Engineer: The target is a leucine-rich repeat-containing N-terminal plant-type domain-containing protein from Pentapetalae.

Target sequence: MGFSASLLLFPLLFFLLNPTWVHGNAELRALIDMKASLDPEGHHLRSWTINSNPCGGSFEGVACNEKGQVANISLQGKGLPGKLSPAIAELKHLTGLYLHYNSLNGEIPREVANLTKLSDLYLNVNHLSGEIPPEIGRMESLQGTMIQQLAQVSH

Starting minibinder: MVKIVFNLEDNKVIVDVETPKLKYFVVINRGKKKIKKESKERIKEIMEKLEEAAESGDYEEIERLLFEVIETAKE

Here is the predicted structure of the unmutated complex.
Amino acid sequence: MGFSASLLLFPLLFFLLNPTWVHGNAELRALIDMKASLDPEGHHLRSWTINSNPCGGSFEGVACNEKGQVANISLQGKGLPGKLSPAIAELKHLTGLYLHYNSLNGEIPREVANLTKLSDLYLNVNHLSGEIPPEIGRMESLQGTMIQQLAQVSH
Amino acid sequence: MVKIVFNLEDNKVIVDVETPKLKYFVVINRGKKKIKKESKERIKEIMEKLEEAAESGDYEEIERLLFEVIETAKE
């Protein structure tokens, strides 16, 4: 009985000692959700696939830190036509988000302000609209950001 | 109507520009680092040019000047 119990516990201990493996799955799910929102027709982010490692070099625009966590998303000038998803907040180690010079529309999700390590946020030259979440102006982590939005239409 | 809100602190810059067509928002937070005195003076000079660009509707110049603010604050 003890031999069989030891064999079962060993894989569980390995899993608990390697938490970055769990984070990678959550980050993959977040990136795939983001792809569906940013690129709903699937024409631009074809390299973002559910069966690939985001930190393995195949995810266009994705860069990871030394711990294998998504740290930067650089998709400037990719012609992205969609929206920024609240799922971005699941990338808890993100330090840079560069989505400027696209055709993104809709509002900036409040959840962007949950990215406590975010130092660079560039959303300029898109078709974003609505209120800039006031929580973004209170992010002490931001060392540089530029947001550009359509002005309100008056009648 | 053009509206500019500008807040320059020892370690932080906030710029909010609204024109009839586009609005822009910039935040630079240096944390424990202070923005250099000469850099703060250059930022004030840039803001004067920014007001002129915003009044004329020169969106490329607005963007260029806002990037210059970001880079100057980070020096």

Analyst: Every structure and outcome here is a model's prediction rather than an experimental measurement.

Engineer: What does Tyr24→Trp/Phe67→Trp do for the binder?

Analyst: Predicted binding is stronger, and this design becomes the current lead. On helix 2, Trp67 keeps phenylalanine's contacts with the target's Tyr122 and Met146 and also reaches its His100. On strand 3, Trp24 lies against target Gln148, as tyrosine does. The broader ring at 67 plausibly covers more target surface, though neither swap is tested alone.

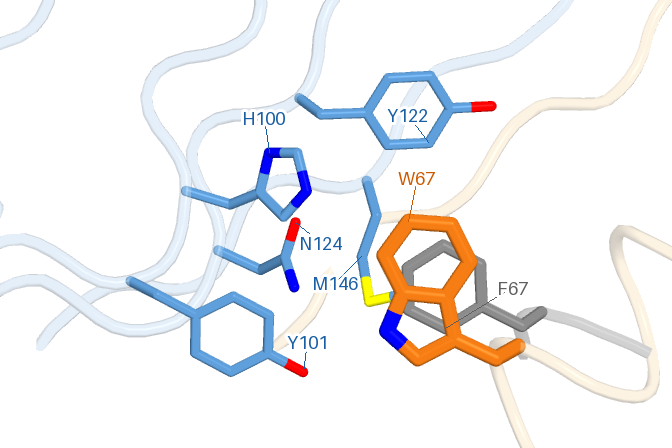
Phe67→Trp near target His100, Tyr122 and Met146, with the old side chain gray, the new one orange and target residues blue. Throughout, dashed lines are the polar contacts of just the one model drawn; the text counts only contacts that most of the models share.

Engineer: What about Lys23→His/Trp24→Ile, both on strand 3?

Analyst: That ranks lower than the current lead. His23 keeps the backbone pairing with target Gln149 and meets target Ile132, but loses lysine's hydrogen bond to the backbone of target Gly130. Ile24 touches the target's Met146 as well as Gln148. The new contacts may not make up for lysine's reach or tryptophan's breadth.

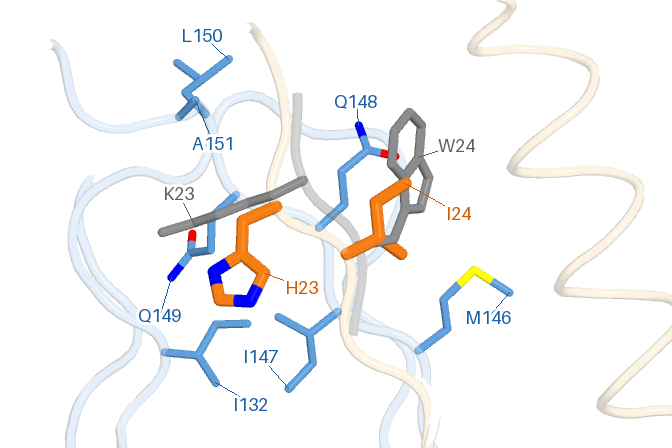
Lys23→His/Trp24→Ile beside target Ile132, Met146, Gln148 and Gln149.

Engineer: How does Lys21→Arg/Phe25→Leu/Leu66→Ile fare?

Analyst: It comes out far behind in the prediction. Leu25 keeps its backbone bond to target Ile147 but loses phenylalanine's packing against it. Arg21, in a loop, still bonds to target Ala151, and Ile66 still meets target Met146, while neighboring binder Trp67 loses target His100. Looser packing is a possible cause, but no single swap can be blamed.

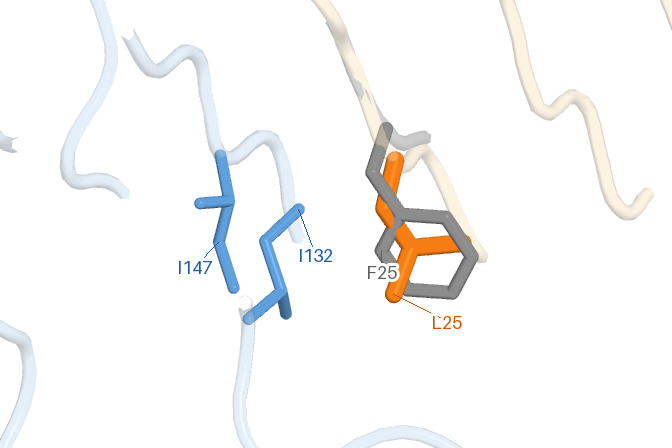
Phe25→Leu with target Ile132 and Ile147.

Engineer: And Thr19→Glu/Leu22→Phe/Trp67→Val?

Analyst: Predicted binding is much weaker. Where tryptophan spans the target's His100, Tyr122 and Met146, valine only grazes the methionine. Binder position 19, on strand 2, stays peripheral, and Phe22 keeps leucine's contacts with target Gln148 and Leu150. Losing the large ring is the likeliest explanation.

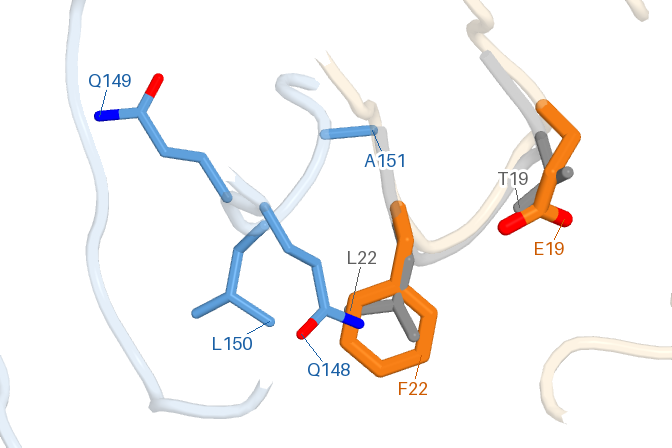
Thr19→Glu/Leu22→Phe alongside target Gln148, Leu150 and Ala151.

Engineer: What happens with Leu22→Ala/Lys23→Ala?

Analyst: The design ranks lower. Ala22 gives up leucine's packing against target Gln148 and Leu150. Ala23 retains the backbone pairing with target Gln149 but cannot bond to target Gly130. This suggests that side chains here add something beyond the strand pairing.

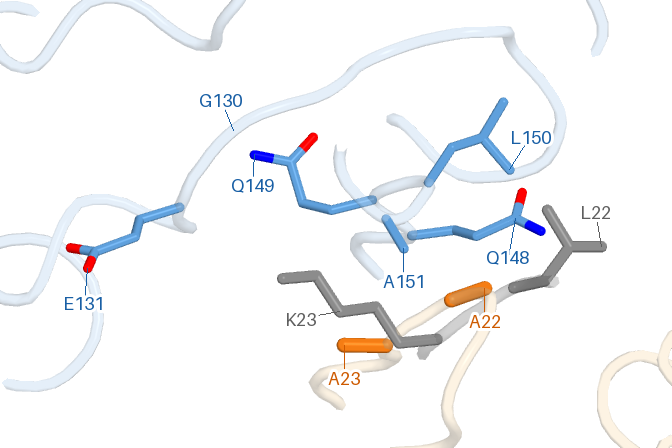
Leu22→Ala/Lys23→Ala near target Gly130, Gln148, Gln149 and Leu150.

Engineer: Where does Leu22→Gln/Val27→Ile land?

Analyst: It comes out ahead in the prediction and becomes the current lead. Gln22 only brushes the target, so leucine's packing appears dispensable. Farther along strand 3, Ile27 keeps valine's backbone bond and side-chain contact with target Thr145, and binder Trp24 gains target Met146. Isoleucine suits a strand and its extra carbon may fit more snugly, but the credit belongs to the pair.

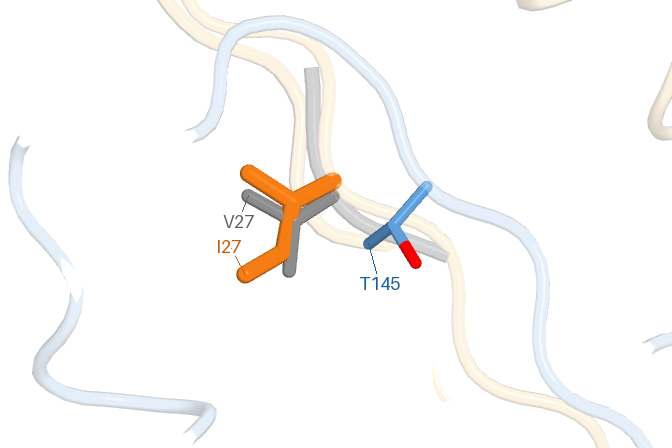
Val27→Ile beside target Thr145.

Engineer: What comes of Phe25→Leu/Ile28→Val/Glu63→Asp?

Analyst: This ranks higher, and all three swaps carry into the current lead. On helix 2, the shorter Asp63 preserves glutamate's hydrogen bonds to the target's Tyr101 and Asn124 and adds contact with its Val125, perhaps a closer fit. Val28 remains marginal to the interface. Leu25 again loses packing against target Ile147, so that loss need not sink a design.

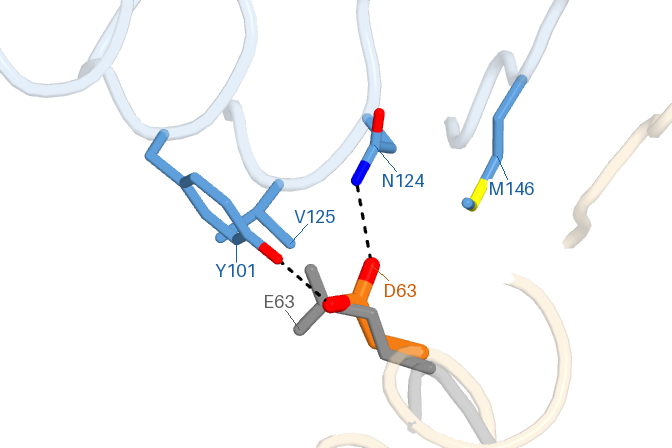
Glu63→Asp with target Tyr101, Asn124 and Val125.

Engineer: How about Trp24→Phe/Trp67→Tyr?

Analyst: It ranks far lower. Phe24 still rests against target Gln148. Tyr67 loses the target's His100 and hydrogen-bonds to its Asn124 instead of Tyr101, while binder Lys23 loses its bond to target Gly130. Both replacements are aromatic, so ring size or shape may matter at one or both sites.

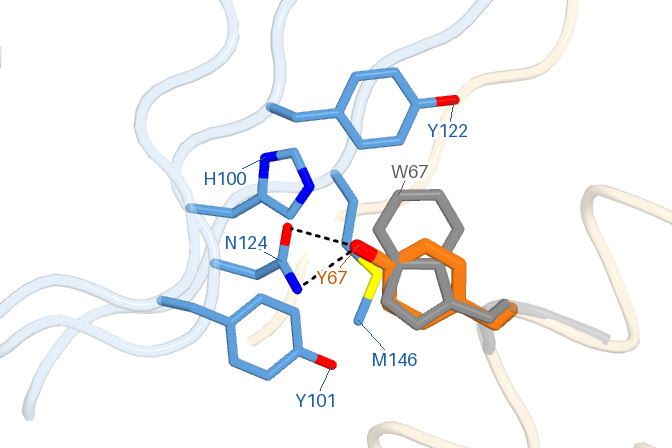
Trp67→Tyr among target His100, Tyr101, Tyr122, Asn124 and Met146.

Engineer: What is the result of Ile27→Val/Leu66→Val?

Analyst: Much weaker predicted binding. Val27 still meets target Thr145 and Val66 target Met146, but binder Asp63 and Trp67 lose their hydrogen bonds to target Asn124 and Tyr101, respectively. Valine is smaller than either original and less suited to a helix than leucine, so helix 2 may sit less well.

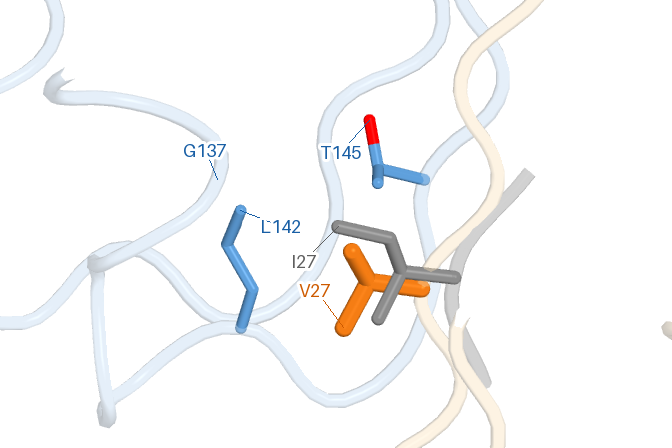
Ile27→Val near target Gly137, Leu142 and Thr145.

Engineer: And Lys23→Asn/Trp24→Leu?

Analyst: The pair comes out behind in the prediction. Asn23 keeps only the backbone pairing with target Gln149, losing lysine's packing there and its bond to target Gly130. Leu24 still touches target Gln148. Shorter reach and a smaller surface could both contribute.

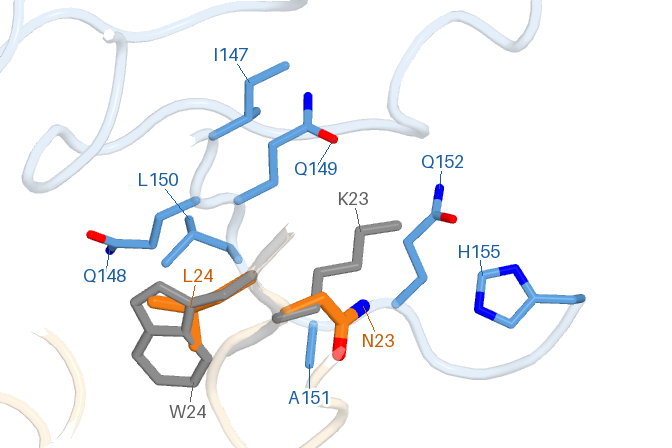
Lys23→Asn/Trp24→Leu alongside target Gln148, Gln149 and Ala151.

Engineer: How does Lys23→Ile/Asp63→Glu compare?

Analyst: It ranks about level, so the current lead stays. Ile23 loses the bond to target Gly130 but leans on target Ala151. Glu63 keeps the hydrogen bonds to the target's Tyr101 and Asn124 while losing its Val125. Binder Trp24 and Leu25 gain packing against target Met146 and Ile147, which may offset the losses.

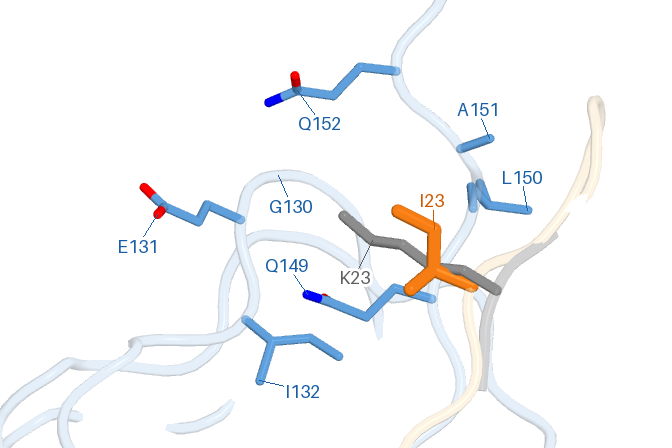
Lys23→Ile with target Gly130, Gln149 and Ala151.

Engineer: What if the combination is Lys23→Ile/Trp67→Met?

Analyst: Then predicted binding is weaker. Ile23 lies against target Ile132 and Gln149, again without lysine's side-chain hydrogen bond. Of tryptophan's target partners, Met67 keeps only Tyr122, and binder Asp63 loses its hold on target Tyr101. Since Ile23 is tolerated in the previous design, suspicion falls on replacing a broad, rigid ring with a flexible chain.

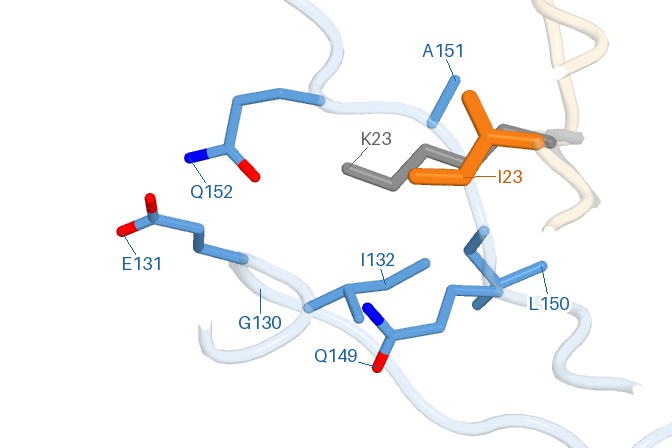
Lys23→Ile near target Gly130, Ile132 and Gln149.

Engineer: What does Gln22→Gly/Ile27→Val do?

Analyst: The prediction puts it far behind. Glycine removes the hydrogen bond that Gln22 makes to target Gln148 in the current lead, and binder Lys23 loses target Gly130. Val27 keeps the same contacts with target Thr145. Glycine's flexibility may loosen the strand, although both designs that restore Val27 fall sharply, so that swap may matter too.

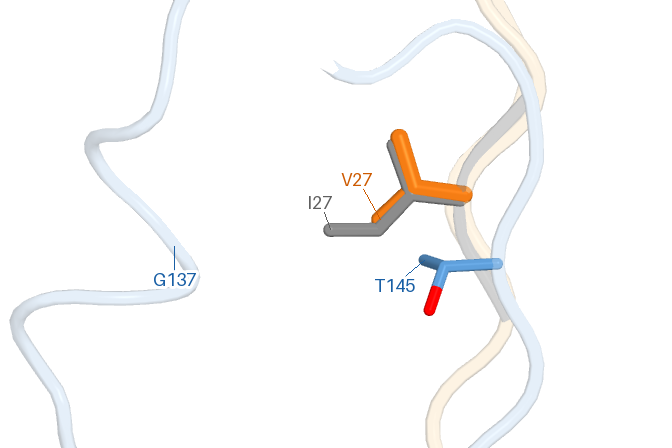
Ile27→Val beside target Gly137 and Thr145.

Engineer: How does Lys21→Asn/Leu66→Asn turn out?

Analyst: Predicted binding is essentially unchanged, and the swaps are not kept. Asn21 preserves the bond to target Ala151, which needs only backbone atoms. Asn66 still sits against target Met146 despite being polar. Asparagine branches at the same point as leucine, so shape may count for more than hydrophobicity here.

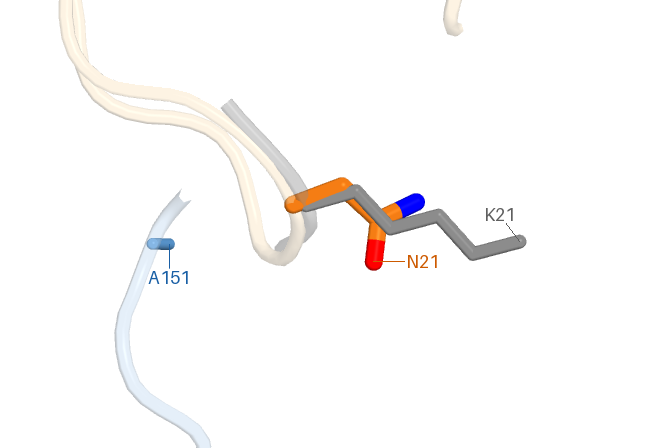
Lys21→Asn next to target Ala151.

Engineer: And Pro20→Asp/Ile70→Glu?

Analyst: That design ranks much lower. Loop position 20 hardly meets the target either way. On helix 2, Glu70 trades isoleucine's contact with target Met146 for packing and a hydrogen bond with target Tyr122. A charged group may be a poor substitute beside methionine, though losing proline's rigidity could also cost something.

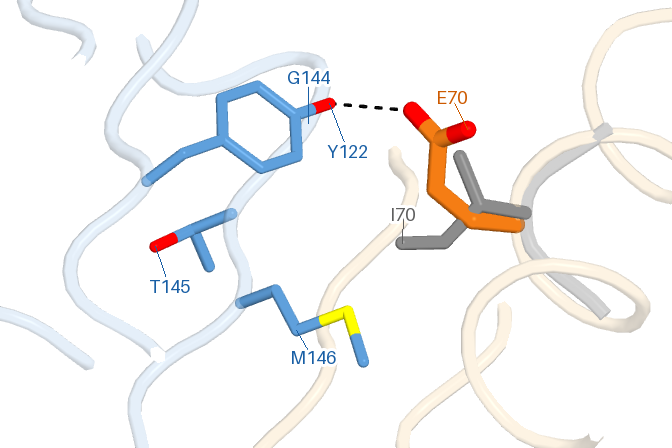
Ile70→Glu with target Tyr122 and Met146.

Engineer: What about Lys23→Gln/Asp63→Thr/Leu66→Met?

Analyst: Predicted binding is far weaker. Thr63 loses aspartate's hydrogen bonds to target Tyr101 and Asn124. Gln23 meets the target's Ile132 but no longer bonds to its Gly130, and Met66 stays against target Met146. Since other designs lose the lysine's bond and stay level, the missing carboxylate at 63 is the stronger suspect.

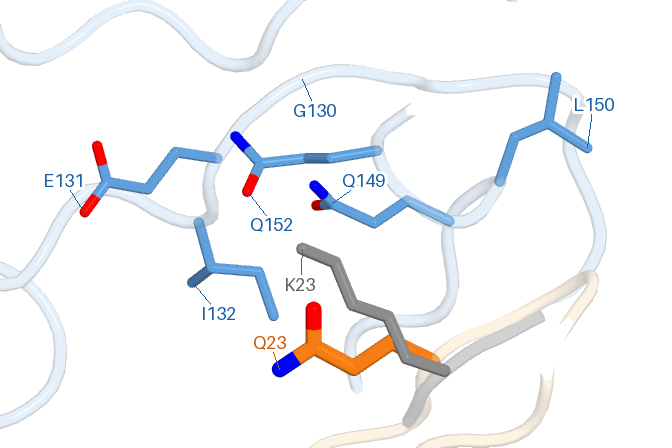
Lys23→Gln near target Gly130, Ile132 and Gln149.

Engineer: Where does Gln22→Met/Ile70→Arg come out?

Analyst: Far behind in the prediction. Met22 replaces a hydrogen bond with packing along target Gln148, Gln149 and Leu150. Arg70, like glutamate, leaves the target's Met146 for its Tyr122, and binder Asp63 and Trp67 both shed contacts. Opposite charges faring alike suggests that position 70 needs a nonpolar side chain.

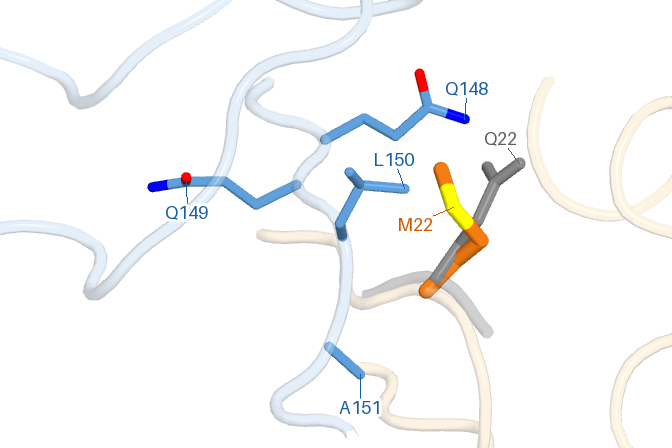
Gln22→Met alongside target Gln148, Gln149 and Leu150.

Engineer: How does Gln22→Phe/Leu25→Val fare?

Analyst: It ranks about the same, leaving the current lead in place. Phe22 exchanges the hydrogen bond to target Gln148 for packing against that residue and target Leu150. Val25 retains leucine's contact with target Ile132 and backbone bond to target Ile147. Both positions seem to allow some variety.

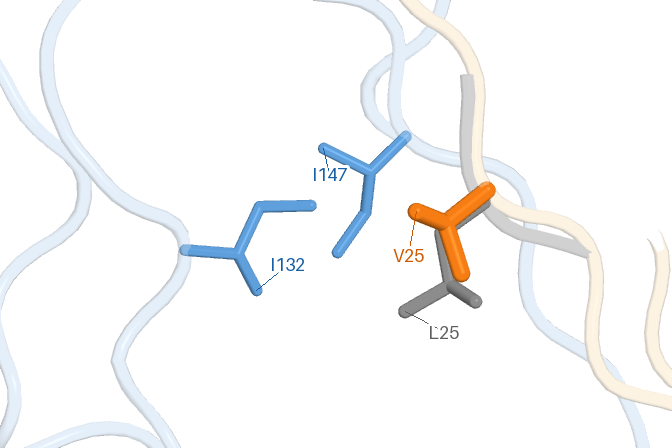
Leu25→Val with target Ile132 and Ile147.

Engineer: Which design is best overall?

Analyst: The current lead, carrying Leu22→Gln/Tyr24→Trp/Phe25→Leu/Val27→Ile/Ile28→Val/Glu63→Asp/Phe67→Trp. It ranks far higher than the start, with a confidently predicted interface that also includes a salt bridge from binder Lys74 to target Asp120.

Its sequence: MVKIVFNLEDNKVIVDVETPKQKWLVIVNRGKKKIKKESKERIKEIMEKLEEAAESGDYEEIDRLLWEVIETAKE

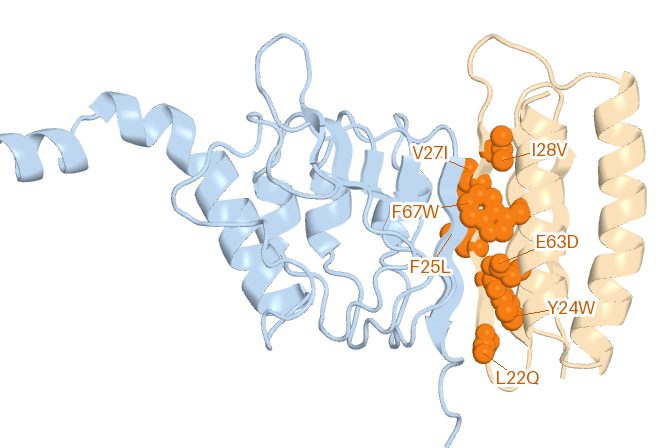
The whole final complex, with the target pale blue, the binder pale orange and side chains that differ from the start as orange spheres.

Engineer: So what does this target want from a binder?

Analyst: The predictions favor a strand and a helix working together, though the swaps come in groups and each position's preference is an inference. The binder's backbone at 21, 23, 25, 27 and 29 pairs with the target's stretch from Ala151 back to Gln143. Along it, the favored side chains are tryptophan at 24 against target Gln148, a hydrophobic residue at 25 against target Ile132, and isoleucine at 27 against target Thr145. Lysine suits 23, with isoleucine tolerated in one combination, while 22 accepts glutamine or phenylalanine.

On the binder's helix, the predictions favor an acid at 63 for target Tyr101 and Asn124, and tryptophan at 67 across target His100, Tyr122 and Met146. That methionine is also met by leucine or similarly shaped asparagine at 66 and by isoleucine at 70. They disfavor designs with glycine or alanine at 22, smaller residues at 24, 27 or 67, threonine at 63, valine, isoleucine or methionine at 66, or a charge at 70, even when it brings a new hydrogen bond.